The target is Peptidase E from the Patescibacteria group.

Target sequence: MSYNIYLSGGGSSQDTYQLDDIFLNSIGKRLLYIPVGLKRSFAGYDDCVKWFTDMVSSHNISKEVSVWINLKDKAKELKISNFDAVYMGGASDTLRLHNMLHKFNFYPQLRSFSKDGGIIYGGSGGASVMGRTINYDQLDKRQLTVTETAADLCGGYSIFTHLNDKNQEIIERLEEGNVIAIPEGGGCLLDGEGKNVLYKGVSPAIMATSLSKINLGNNQVYSMIR

Starting minibinder sequence: MVKLKEIEELDSVDDAVEFIYRMLKGYLGENIKITVIVDSGEKSLKLEAENDEAESELKKFLKRLEKAFKGAKKLKVEIEAEIKNSS

Nothing here rests on measurement; every structure and every effect is predicted.

## Step 1: Val2→Ser, Tyr27→Thr

Val2, in the binder's first strand, touches target Thr53, Val56, Ser57 and Val65. Tyr27, in its first helix, lies against target Val49, Lys50 and Thr53, hydrogen bonding to Thr53 and the Val49 backbone. The predicted call on shrinking both is reduced binding.

The variant has no reliable placement on the target. Lost packing against the target's helix is a likely cause, though the two effects cannot be separated.

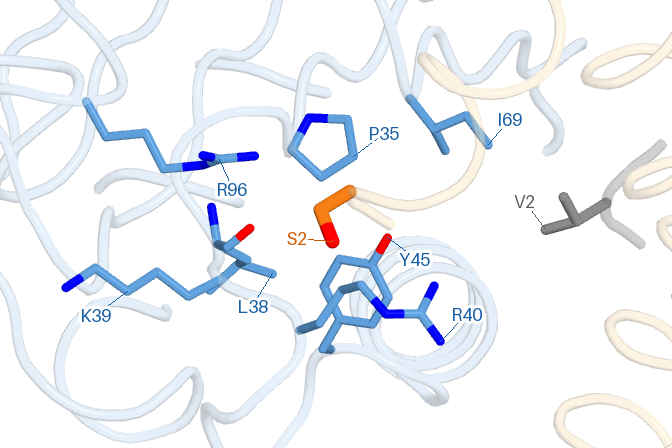
Val2→Ser is overlaid on the earlier pose, with the old side chain gray, the new one orange, and target residues including Tyr45 and Ile69 blue. These views use one predicted model apiece and draw its polar contacts as dashes; the text goes by what most predictions agree on, which may be fewer bonds.

## Step 2: Val2→Lys

Binder Val2 changes alone, bringing a charge to its contact with target Thr53, Val56, Ser57 and Val65. The modelled interface is likely worse than that of the working design, still the starting sequence.

No dependable binding mode emerges. This largely nonpolar patch probably suits compact valine better than long, charged lysine.

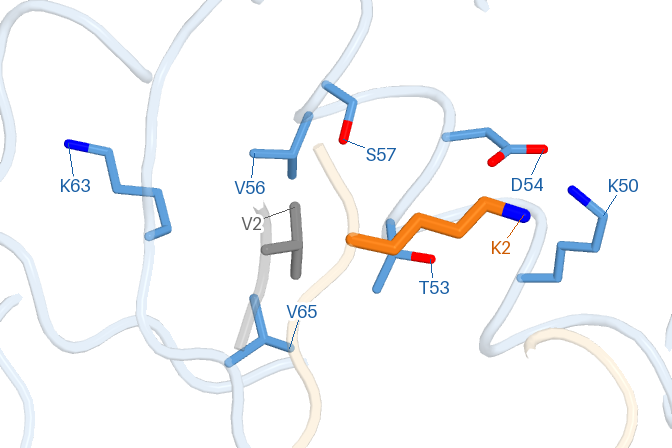
Val2→Lys is overlaid on the earlier pose beside target Thr53, Val56, Ser57 and Val65.

## Step 3: Glu30→Asp, Glu53→Lys

Binder Glu30 forms a salt bridge from a loop to target Lys50, while Glu53, in the binder's second helix, has no lasting target contact. Judged against the working design, the pair confers diminished predicted binding.

The new contacts are uncertain. Aspartate may be too short for the bridge, but the charge reversal could also matter.

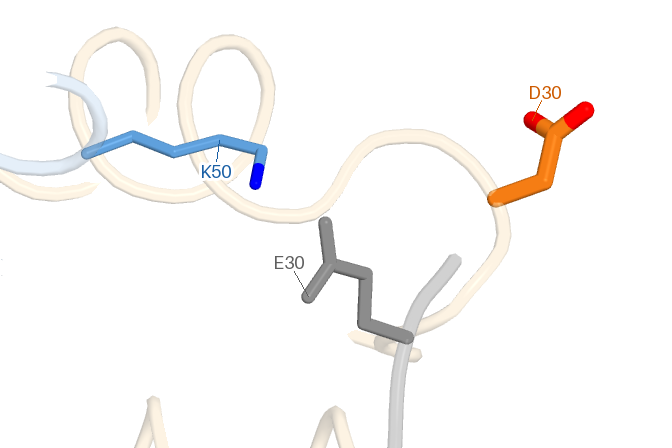
Glu30→Asp is overlaid on the earlier pose with target Lys50.

## Step 4: Lys5→Ala

Binder Lys5, in the first strand, rests against target Glu64 in a salt bridge and makes backbone hydrogen bonds to Val65 and Ser66. With alanine in place, predicted binding falls.

The variant cannot be positioned with confidence. Alanine can still form backbone bonds, so the missing side-chain interaction with Glu64 is the likelier cause.

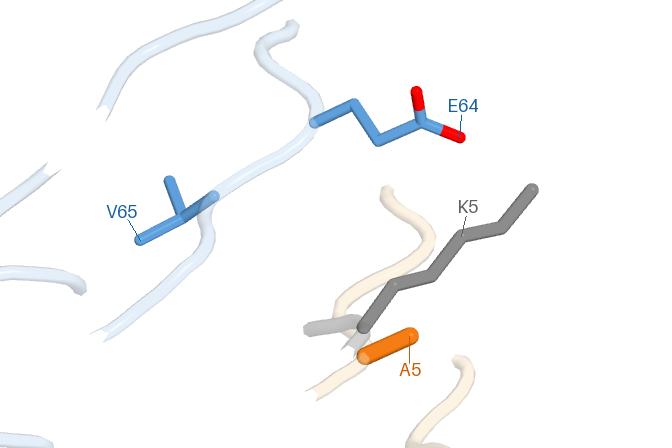
Lys5→Ala is overlaid on the earlier pose with target Glu64 and Val65.

## Step 5: Val2→Lys, Leu4→Gln

Both mutations make the binder's first strand more polar. Val2 touches the patch around target Val56, and Leu4 touches target Val49 and Val65. The prediction is that the pair reduces binding.

The bound arrangement is unresolved. Lost hydrophobic contact is plausible, but Val2→Lys is unfavorable alone, so glutamine's share is unknown.

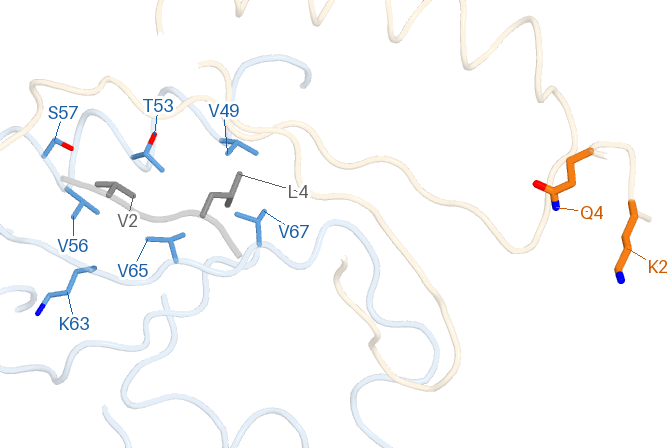
Val2→Lys and Leu4→Gln are overlaid on the earlier pose near target Val49, Thr53, Val56 and Val65.

## Step 6: Thr35→Ile, Lys76→Arg

Thr35 and Lys76 sit in the binder's second and fourth strands, and neither consistently touches the target. The computed interface is likely better than the working design's, and both mutations are carried forward.

Neither new residue settles against the target, so contacts do not explain the gain. Isoleucine favors strands and might steady the fold, but it is not tested alone.

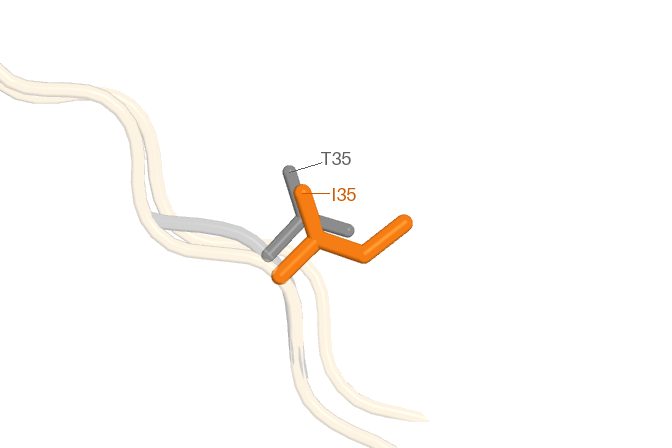
Thr35→Ile is shown with no target residue near enough to draw.

## Step 7: Val2→Phe, Leu4→Glu

A large ring replaces binder Val2 against target Thr53, Val56, Ser57 and Val65, and an acid replaces binder Leu4 against Val49 and Val65. Relative to the working design, predicted binding is greatly diminished.

No trustworthy complex results. The ring may crowd its site, and burying a charge between valines is probably costly; either could dominate.

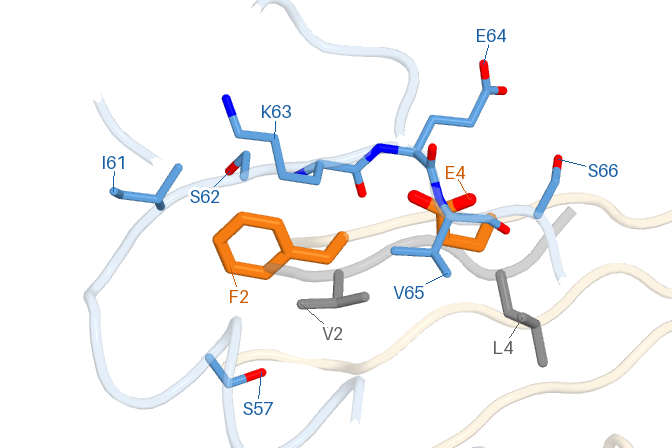
Val2→Phe and Leu4→Glu are overlaid on the earlier pose with target Ser57 and Ile61 through Ser66.

## Step 8: Asp11→Ile

Asp11, in a binder loop, makes a salt bridge with target Lys72. With isoleucine in place, predicted binding falls sharply.

Where the variant sits is unclear. Isoleucine cannot pair with lysine and may also suit the loop's shape poorly.

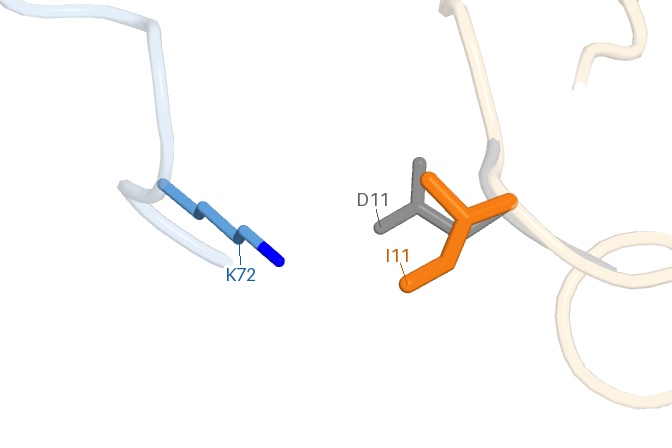
Asp11→Ile is overlaid on the earlier pose with target Lys72.

## Step 9: Leu4→Ile, Phe19→Tyr

Binder Leu4 contacts target Val49 and Val65, and Phe19, in the binder's first helix, contacts target Ile69. The predicted call on these conservative mutations is reduced binding.

New contacts cannot be assigned reliably. Isoleucine branches closer to the backbone and tyrosine adds a hydroxyl, either of which might disturb a close nonpolar fit.

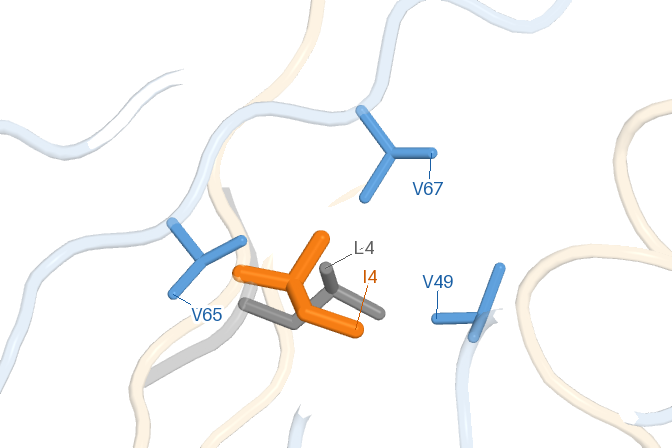
Leu4→Ile is shown with target Val49, Val65 and Val67.

## Step 10: Glu8→Asp, Arg22→Tyr

Binder Glu8, in the first strand, forms a salt bridge with target Lys74. Binder Arg22, in the first helix, hydrogen bonds to target Tyr45 and leans on it and Ile69. The modelled interface is likely far worse than the working design's.

The variant finds no convincing position. A shorter acid may reach less well, and a rigid tyrosine may not reproduce arginine's hydrogen bonds.

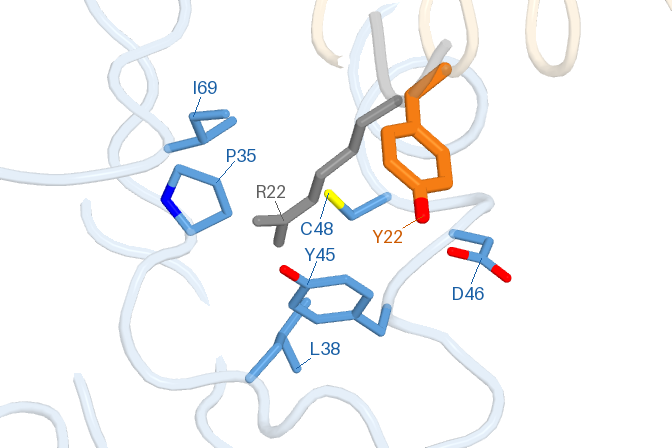
Arg22→Tyr is overlaid on the earlier pose near target Tyr45, Asp46 and Ile69.

## Step 11: Lys3→His, Lys25→Tyr

Binder Lys3 pairs its backbone with target Lys63 and Val65, while Lys25, in the binder's first helix, touches target Asp46. Judged against the working design, these mutations confer weaker predicted binding.

The docking is uncertain. Losing positive charge near acidic target residues could be responsible, as could poorer strand pairing.

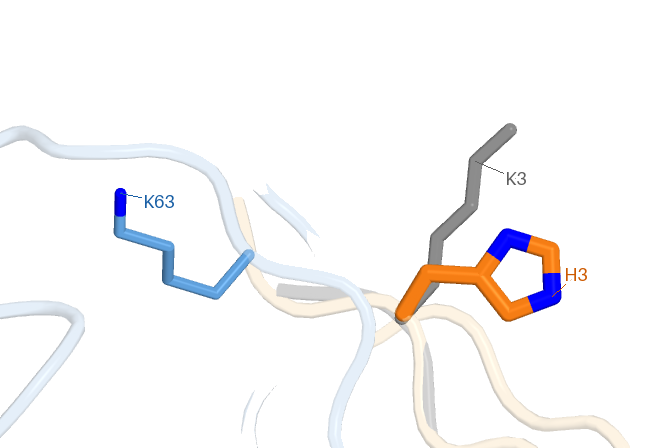
Lys3→His is shown with target Lys63.

## Step 12: Asn51→Gly

Asn51 lies in a binder loop without any persistent target contact. With glycine in place, predicted binding rises substantially, and the mutation joins the working design.

Gly51 also stays off the target, but contacts shift along the first strand. Binder Met1 gains a backbone bond with target Lys63, and binder Lys3 now touches Glu64. Binder Lys5 trades its packing against target Glu64 and hydrogen bond to Ser66 for packing against Ser66, while binder Leu4 leaves target Val65. Glycine tolerates unusual backbone angles, so it may relax the loop and help indirectly.

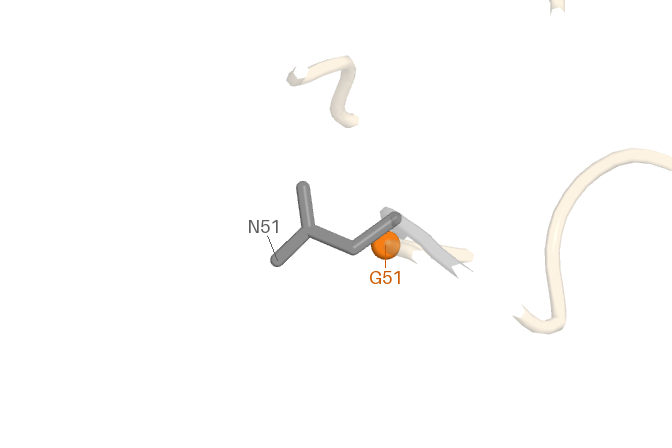
Asn51→Gly is shown with the old binder overlaid on the new pose and no target residue near enough to draw.

## Step 13: Leu4→Glu, Phe19→Met

In the working design, binder Leu4 now touches target Val49, and binder Phe19 touches target Phe42. The prediction for replacing both is greatly reduced binding.

No credible placement is found. As in step 7, a charge beside Val49 is suspect, though losing the contact between aromatic rings may contribute.

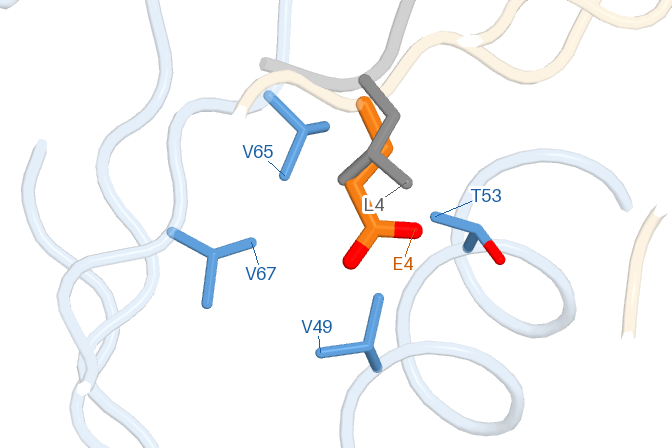
Leu4→Glu is overlaid on the earlier pose with target Val49, Thr53, Val65 and Val67.

## Step 14: Glu8→Asp, Glu30→Ile

Binder Glu8 bridges to target Lys74, touches Asn70 and hydrogen bonds to the backbone of Ile69 and Asn70. Binder Glu30 pairs with target Lys50 but lies near the like-charged Asp54. The computed interface is likely much worse than the working design's.

Asp8 keeps only the salt bridge, and Ile30 has no stable target contact. Among other shifts, binder Lys5 loses its backbone bond with target Val67 and regains one to Ser66. Aspartate seems too short to reach the target's backbone, although the lost Lys50 bridge could also count.

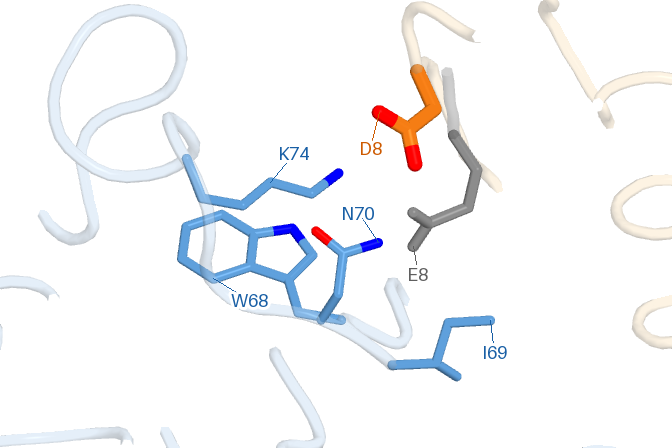
Glu8→Asp is shown with target Trp68, Ile69, Asn70 and Lys74.

## Step 15: Met1→Leu

Binder Met1 hydrogen bonds through its backbone to target Ser62 and Lys63. Compared with the working design, leucine confers essentially no change in predicted binding and is not kept.

Leu1 makes the same bonds, probably because they do not involve the side chain. Binder Glu30 loses both its attraction to target Lys50 and its unfavorable approach to Asp54.

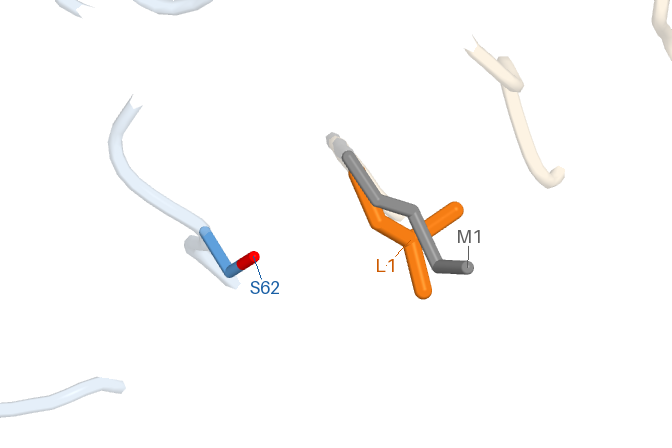
Met1→Leu is shown with target Ser62.

## Step 16: Leu4→Lys, Phe19→His

Polar side chains replace binder Leu4, against target Val49, and binder Phe19, against target Phe42. With both in place, predicted binding falls steeply.

The complex is too uncertain to show new contacts. Both positive and negative charges at position 4 accompany large losses, suggesting a need for nonpolar character, though neither is tested alone.

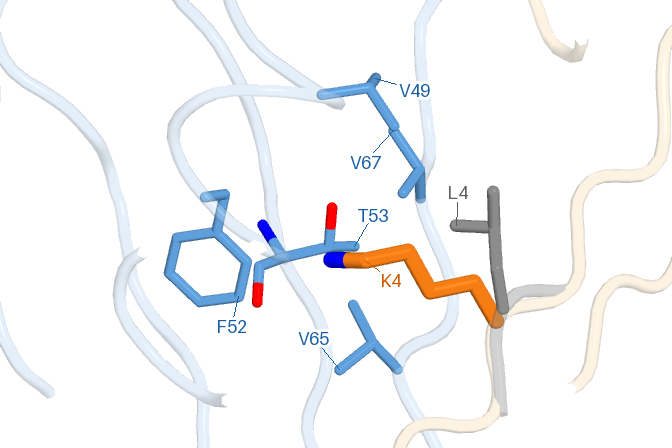
Leu4→Lys is overlaid on the earlier pose near target Val49, Phe52, Val65 and Val67.

## Step 17: Glu6→Ile, Leu10→Met

In the binder's first strand, Glu6 rests against target Val67 and Leu10 against target Phe42. The predicted call is enhanced binding, and both mutations are kept.

Ile6 touches target Val49 as well as Val67, and Met10 retains Phe42. Binder Glu8 and Phe19 gain packing against target Ile69, and binder Glu18 against Ala43, while a few contacts lapse, including binder Arg22 with Phe42. Isoleucine plausibly suits the two valines better than an acid does, but methionine may share the credit.

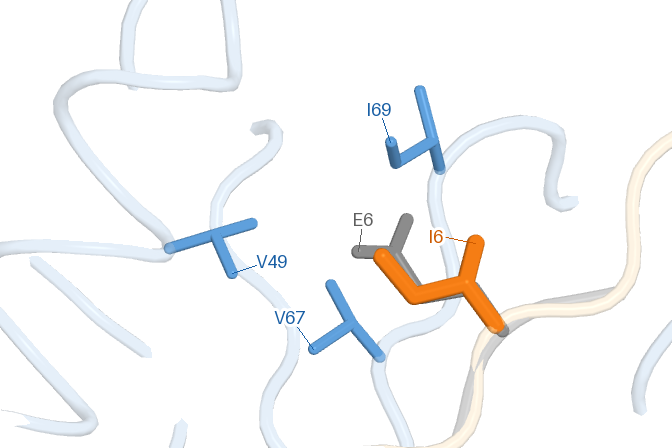
Glu6→Ile is shown with target Val49, Val67 and Ile69.

## Final design

The best design carries Glu6→Ile, Leu10→Met, Thr35→Ile, Asn51→Gly and Lys76→Arg. It is predicted to bind far better than the start, and its interface is modelled with confidence.

Final sequence: MVKLKIIEEMDSVDDAVEFIYRMLKGYLGENIKIIVIVDSGEKSLKLEAEGDEAESELKKFLKRLEKAFKGAKKLRVEIEAEIKNSS

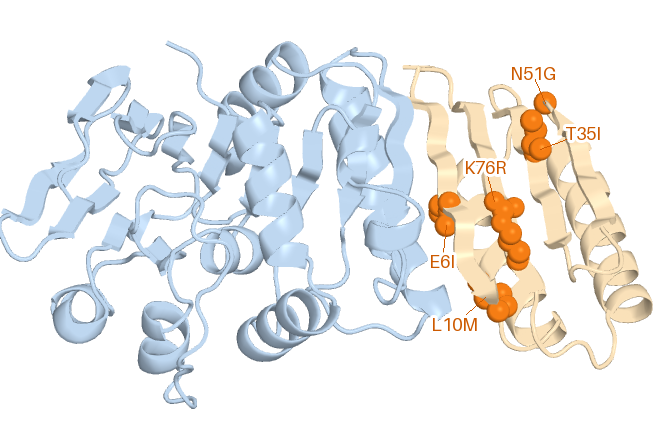
The final complex shows the target in pale blue, the binder in pale orange and the mutated side chains as orange spheres.

## What the target wants

The predictions favor a binder strand that pairs with the backbone of target Lys63, Val65 and Val67 and presents a nonpolar face: compact valine at binder position 2, leucine at 4 and isoleucine at 6. Alongside it, binder Met10, Phe19 and Met23 cover the surface around target Phe42, Val49 and Ile69, while binder Tyr27 combines packing with hydrogen bonds at Val49 and Thr53.

Around this core, they favor a long acid at binder position 8 for target Lys74 and the nearby backbone, aspartate at 11, lysine at 5 and arginine at 22, which ends up paired with target Asp46. Away from the interface, glycine at binder position 51 brings a large predicted gain. The preferences at 2, 5, 11 and 51 rest on single mutations; the others are inferred from paired mutations or contacts.

The predictions argue against charged or polar residues at binder positions 2 and 4, extra bulk at 2, replacing Phe19, shortening Glu8, and exchanging Lys5 or Asp11 for nonpolar residues.